# Nanobody swaps against a putative HTH-type transcriptional regulator

The target was a putative HTH-type transcriptional regulator from bacteria.

Target sequence: MKIMRRELAGESPIKLWREYRSLTQQELAKKAAISKPYLSQIETGKRQGKVETLSAIARALDVPLDVLVD

Starting nanobody (VHH), numbered sequentially along the chain: QVQLVETGGGLVQAGGSLRLSCVASGGTFRIRIMGWFRQAPGKERDFVAGIYWSLPMTYYQDSVKGRFTISRDNAKNTVYLQMNSLKPEDTAVYYCKARIRQLDGPPRSENVWGRGTLVTVSS

All structures and binding effects described here were computed, and none should be taken as an experimental finding.

## R99V

Compared with the starting design, which served as the first reference, R99V gave about the same predicted binding. The swap replaced a long, positive CDR3 side chain with a small hydrophobic one. Neither version could be placed reliably on the target, so there were no contacts to compare, and R99 stayed.

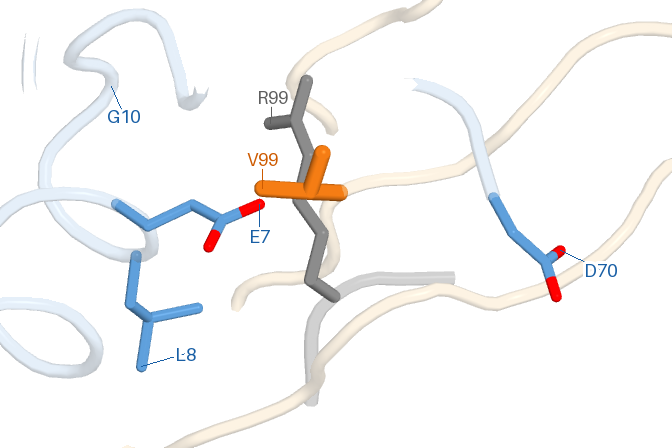
The R99V swap, with the old side chain in gray, the new one in orange, and target E7, L8, G10 and D70 in blue. The close-ups each come from a single predicted structure, whose polar contacts are dashed; the text follows the consensus of the predictions, so the two can differ.

## R32K

Once the binder acquired R32K, the complex was predicted to be more stable. The reference had no dependable binding geometry, whereas K32 in CDR1 formed salt bridges with target E7 and D70 and hydrogen bonds to the target backbone at V67 and V69. Charge was unchanged, so lysine's compact tip may have fitted among these oxygens better than arginine's broad one. This mutant became the reference.

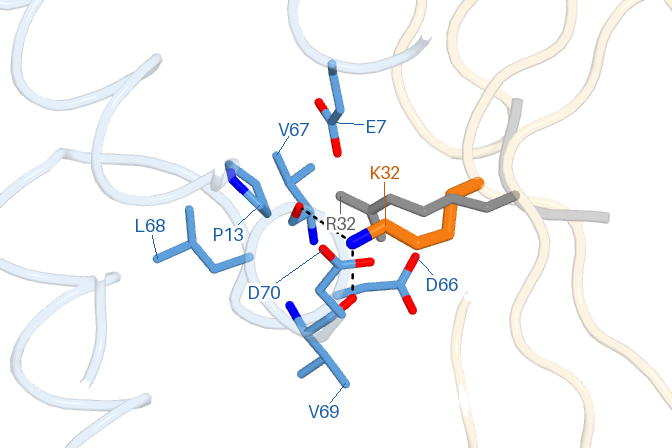
The R32K swap, with target residues including E7, V67, V69 and D70.

## L55I

The binder was modified through L55I, and its predicted affinity held steady. In CDR2, L55 had rested against target W17, P64 and V67, while isoleucine reached only V67. Binder R101 also traded contact with target V69 and a hydrogen bond to the D70 backbone for packing against D70. The swap was not kept.

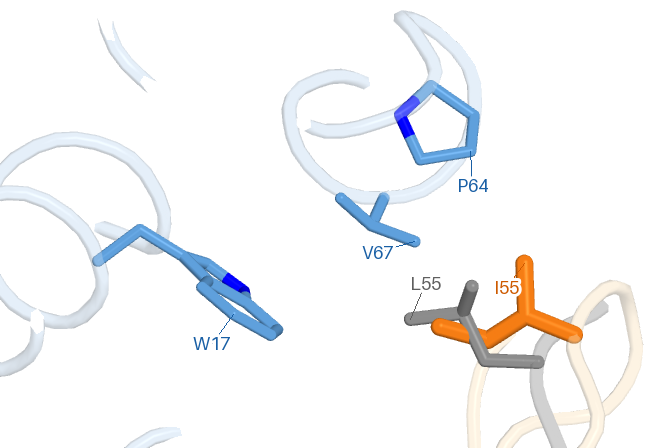
The L55I swap beside target W17, P64 and V67.

## I33V

As far as predicted binding went, I33V was neutral. I33 in CDR1 lay against target E7 and L8, and valine kept both while adding M4. Either branched hydrophobic side chain seemed to suit this helix face, and the reference was unchanged.

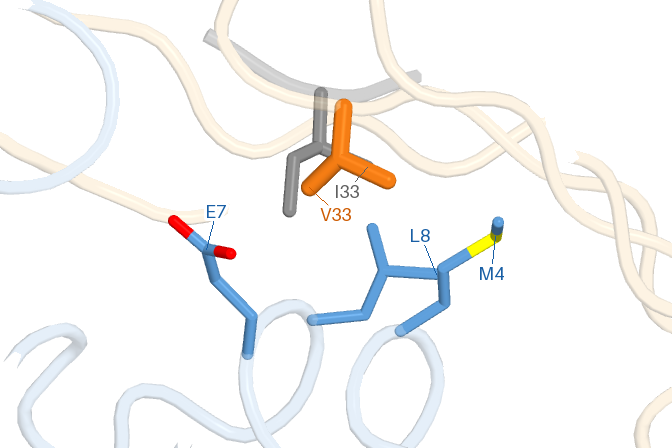
The I33V swap beside target M4, E7 and L8.

## S109D

When S109D was made, predicted recognition of the target deteriorated sharply. S109 in CDR3 had touched target D70 and hydrogen-bonded to it, but the mutant had no reliable placement. Repulsion between two carboxylates was one plausible cause, and the extra bulk another. Serine was retained.

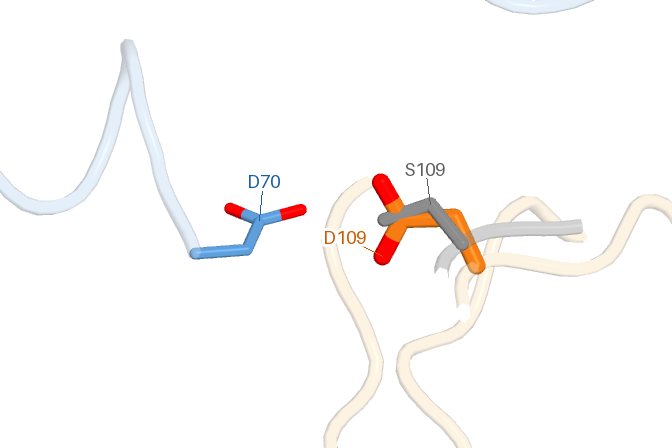
The S109D swap beside target D70.

## Y52M/T58S/S109Q

Carrying Y52M/T58S/S109Q, the binder formed a far weaker modelled interaction than the reference did. In CDR2, Y52 had packed against target M4 and W17 and hydrogen-bonded to E7 and W17, while T58 only grazed M4. Binder S109 had bonded to target D70. The mutant could not be positioned with confidence and was dropped. Losing tyrosine's ring and hydroxyl may have mattered, but no swap was isolated.

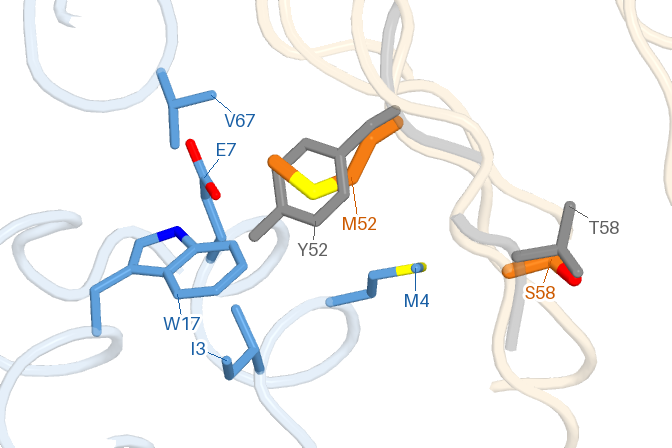
The Y52M/T58S swaps, with target I3, M4, E7, W17 and V67.

## M57I/Y59L/A98I

Relative to the reference, M57I/Y59L/A98I produced looser predicted binding. In CDR2, M57 had leaned on target W17, and Y59 had covered target M1, K2 and M4 while hydrogen-bonding to the M1 backbone. A98 in CDR3 had brushed target L8. With no trustworthy structure of the mutant complex, the loss could not be traced to one swap, and none was kept.

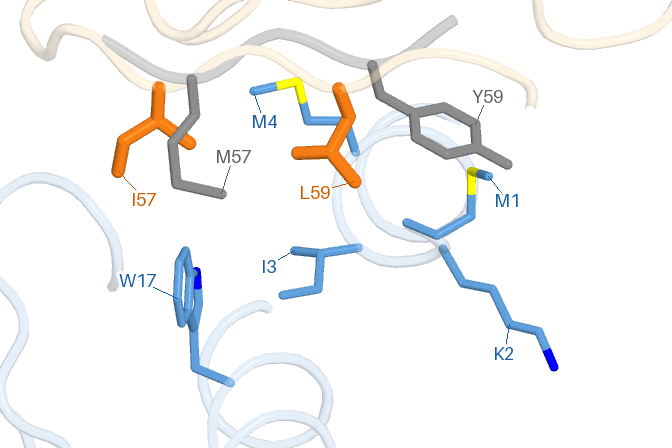
The M57I/Y59L swaps, with target M1, K2, I3, M4 and W17.

## I51L/Y52L/N111S

With I51L/Y52L/N111S in the binder, the complex was expected to be less stable. I51 in CDR2 had scarcely reached target M4, whereas Y52 engaged target M4, E7 and W17, and N111 in CDR3 hydrogen-bonded to the target's L8 backbone. Leucine could not supply tyrosine's hydrogen bonds, and serine may have been too short to replace asparagine's. The mutant's placement was too uncertain to check this, and it was discarded.

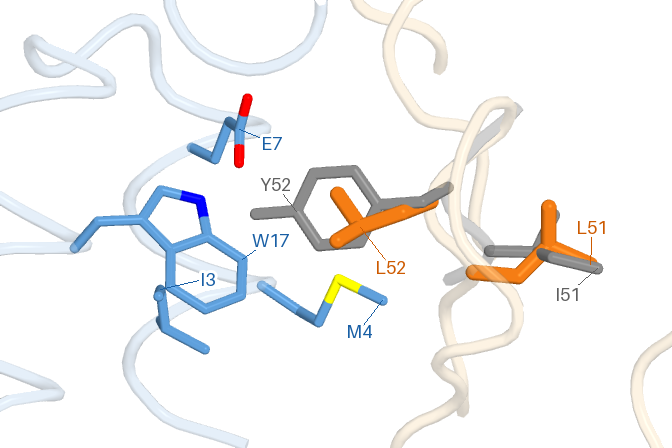
The I51L/Y52L swaps, with target I3, M4, E7 and W17.

## R99K

Through R99K, the binder's predicted affinity rose. R99 in CDR3 had formed a salt bridge with target D70 alone, while lysine bridged both E7 and D70 and packed against E7. Pairing with both acids apparently outweighed the loss of hydrogen bonds from binder Y52 to target E7 and from binder S109 to target D70. The reference now carried R32K/R99K.

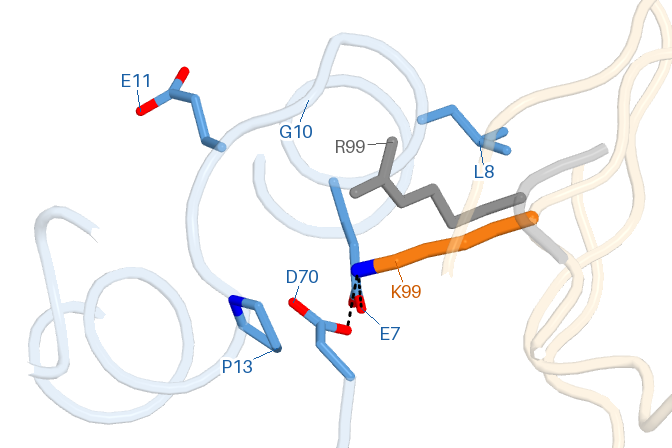
The R99K swap, with target residues including E7, E11 and D70.

## I33V on R32K/R99K

For predicted binding, I33V was detrimental in this background. Both side chains contacted target M4, E7 and L8, and binder Y52 even regained its hydrogen bond to target E7, so the contacts did not explain the loss. A previously neutral swap had behaved differently alongside K99, and I33 stayed.

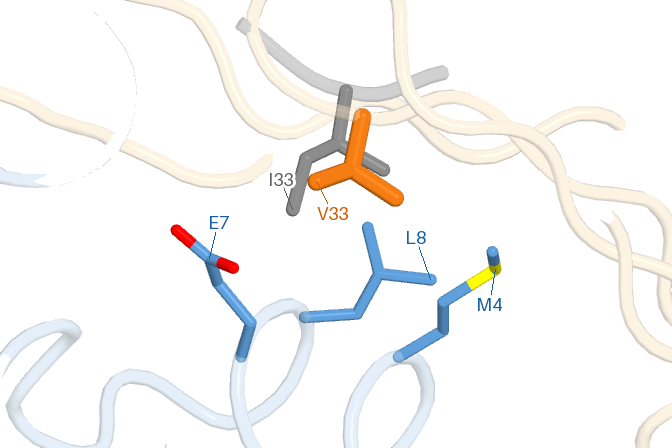
The I33V swap, with target M4, E7 and L8.

## R30N/M57W/K97Y

When R30N/M57W/K97Y was introduced, computed recognition of the target became much poorer. R30 in CDR1 had formed a salt bridge with target D66, M57 had lain against target W17, and K97 in CDR3 had held target L8 through packing and a backbone hydrogen bond. The swaps removed two positive charges and added two large rings, any of which might have left the mutant without a clear binding mode. It was set aside.

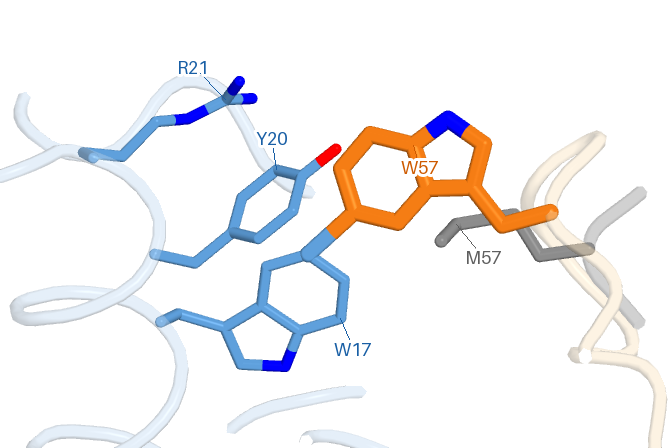
The M57W swap beside target W17, Y20 and R21.

## K97N

Bearing K97N, the binder made a weaker predicted interaction than the reference. Asparagine still touched target L8 but lost the backbone hydrogen bond, probably for lack of reach. Elsewhere, binder R30 lost its salt bridge to target D66, and binder Y52 and L55 both stopped packing against target W17. New contacts from binder K32 to target E7, V67 and D70 did not appear to compensate, and K97 was retained.

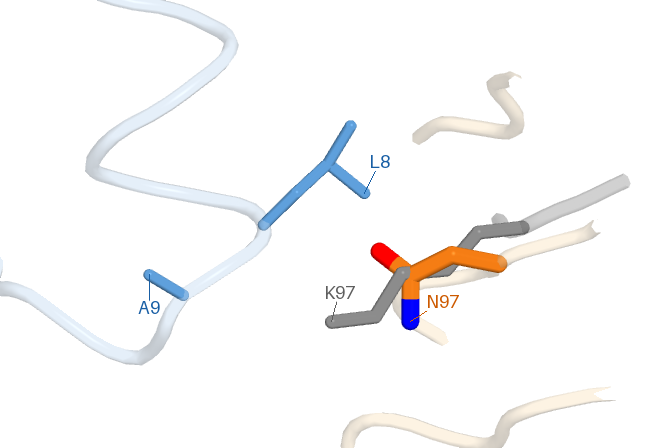
The K97N swap beside target L8 and A9.

## Y52V/S109N/N111M

Against the reference, Y52V/S109N/N111M gave far looser predicted binding. Y52 had packed against target M4 and W17, S109 had touched target D70, and N111 had bonded to the target's L8 backbone. No credible arrangement emerged for the mutant, which was dropped. A gap left by valine or crowding at binder position 109 could each have contributed.

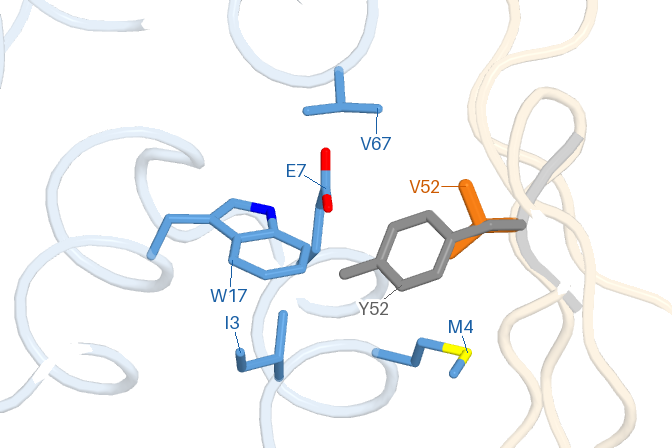
The Y52V swap, with target I3, M4, E7, W17 and V67.

## S109L

After the binder acquired S109L, the modelled complex was much less stable. Serine had sat against target D70, and the leucine mutant could not be placed reliably. Since both acidic and hydrophobic replacements had now fared poorly on their own, small size looked important here, even when serine made no hydrogen bond to the target. S109 stayed.

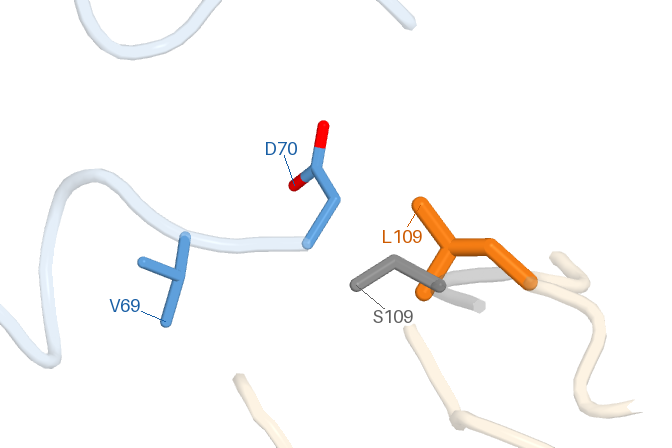
The S109L swap beside target V69 and D70.

## K32N/Y52I/R108Y

The binder was altered by K32N/Y52I/R108Y, and its computed affinity fell steeply. K32 had formed a salt bridge with target D70 and a hydrogen bond to the V69 backbone, and Y52 had covered target M4 and W17. R108 in CDR3 had made only glancing contact with target D70. The lost lysine and ring were the likelier causes, but the mutant had no dependable geometry to confirm this and was not kept.

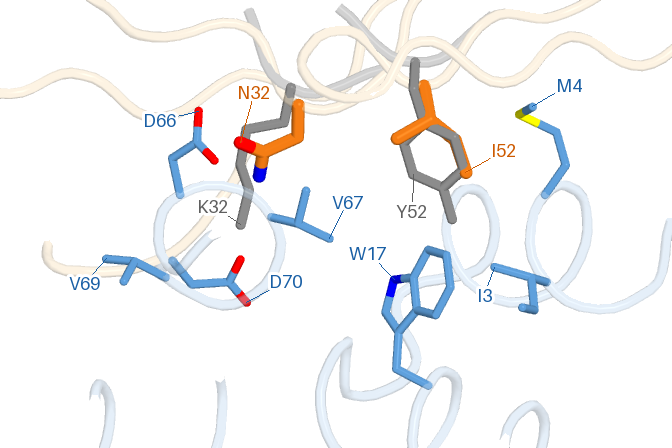
The K32N/Y52I swaps, with target residues including M4, W17, V69 and D70.

## A98M

In terms of predicted binding, A98M was beneficial. Like alanine, methionine at this CDR3 position only skimmed target L8. However, binder S109 regained its hydrogen bond to target D70, and binder N111 began to pack against target L8. The benefit may therefore have been indirect, through the way the loop was supported. The reference became R32K/A98M/R99K.

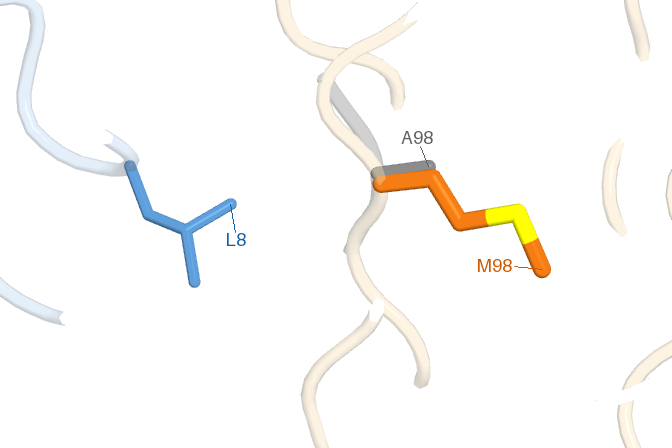
The A98M swap beside target L8.

## I33V/L55I/N111I

When I33V/L55I/N111I was made, predicted recognition improved. V33 added target M4 to its contacts with E7 and L8, while I55 kept leucine's contacts with target W17, P64 and V67. I111 gave up the backbone hydrogen bond to target L8 but still packed against it. Binder Y52 gained target I3, and S109 lost its hydrogen bond to target D70. Better hydrophobic fit was a plausible explanation, though no single swap could be credited. All three entered the reference.

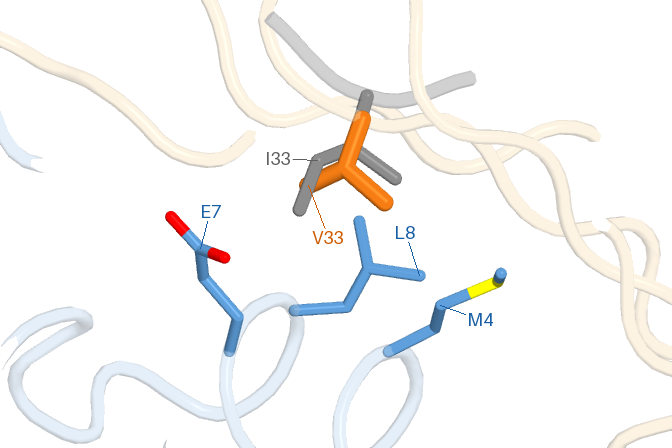
The I33V swap, shown with target M4, E7 and L8.

## Y52H/K99R/S109N

Carrying Y52H/K99R/S109N, the binder formed a much weaker predicted interaction than the reference. H52 kept target M4 but lost I3 and W17. R99 retained the salt bridge to target D70 but not to E7, although it touched E7 and P13 and bonded to the E7 and E11 backbone. Binder N109 and R30 gained hydrogen bonds to target D70, while I55 left target W17 and P64, and M57 left target Y20. The extra hydrogen bonds apparently could not repay the lost packing and salt bridge, and the mutant was dropped.

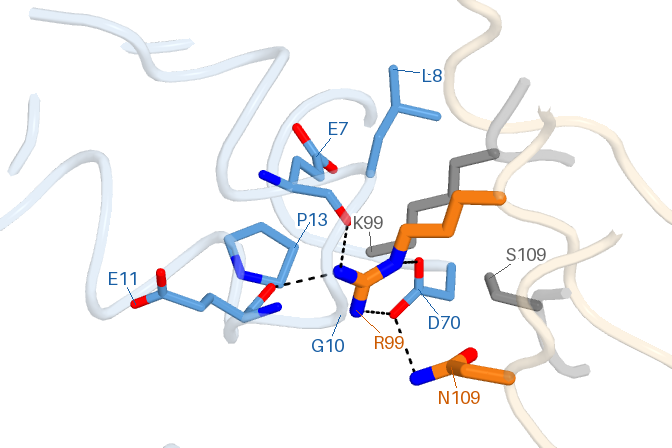
The K99R/S109N swaps, with target residues including E7, E11, P13 and D70.

## I111D

Compared with the reference, I111D produced far looser predicted binding. I111 had rested on target L8, and the mutant had no convincing placement. A carboxylate was probably costly to bury against leucine and, unlike asparagine, could not donate a hydrogen bond to the backbone. I111 stayed.

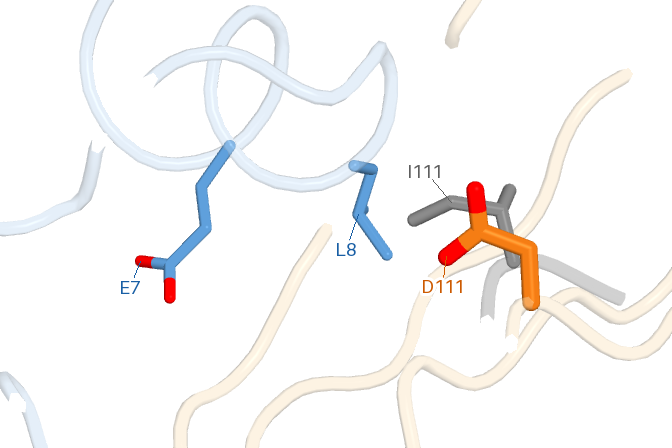
The I111D swap beside target E7 and L8.

## R32K/I33V/L55I/A98M/R99K/N111I

The best design carried these six swaps. It had a confidently modelled interface and was predicted to bind far better than the start.

Final sequence: QVQLVETGGGLVQAGGSLRLSCVASGGTFRIKVMGWFRQAPGKERDFVAGIYWSIPMTYYQDSVKGRFTISRDNAKNTVYLQMNSLKPEDTAVYYCKMKIRQLDGPPRSEIVWGRGTLVTVSS

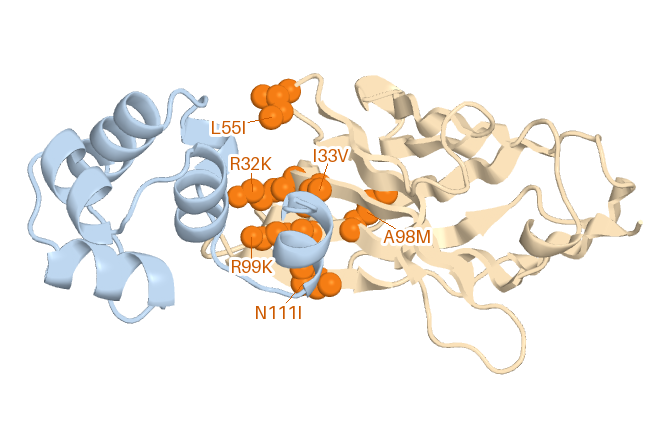
The whole final complex, with the target in pale blue, the binder in pale orange, and side chains that differ from the start as orange spheres.

The predictions favored lysines at binder positions 32 and 99, both paired with target D70 and the latter also with E7. Arginine did less well at each. Binder R30 added a salt bridge to target D66, R101 held the target's D70 backbone, and K97 reached its L8 backbone.

They also favored broad hydrophobic coverage. Binder Y52, I55, M57 and Y59 together covered target I3, M4, W17, Y20, P64 and V67, while binder V33, I111 and framework F37 met target L8. Methionine was preferred to alanine at binder position 98 despite little direct contact.

The predictions argued against enlarging S109, shortening K97 to asparagine, or placing an acid at binder position 109 or 111. They also supported keeping Y52, since every mutant that replaced it did worse, although always in the company of other swaps.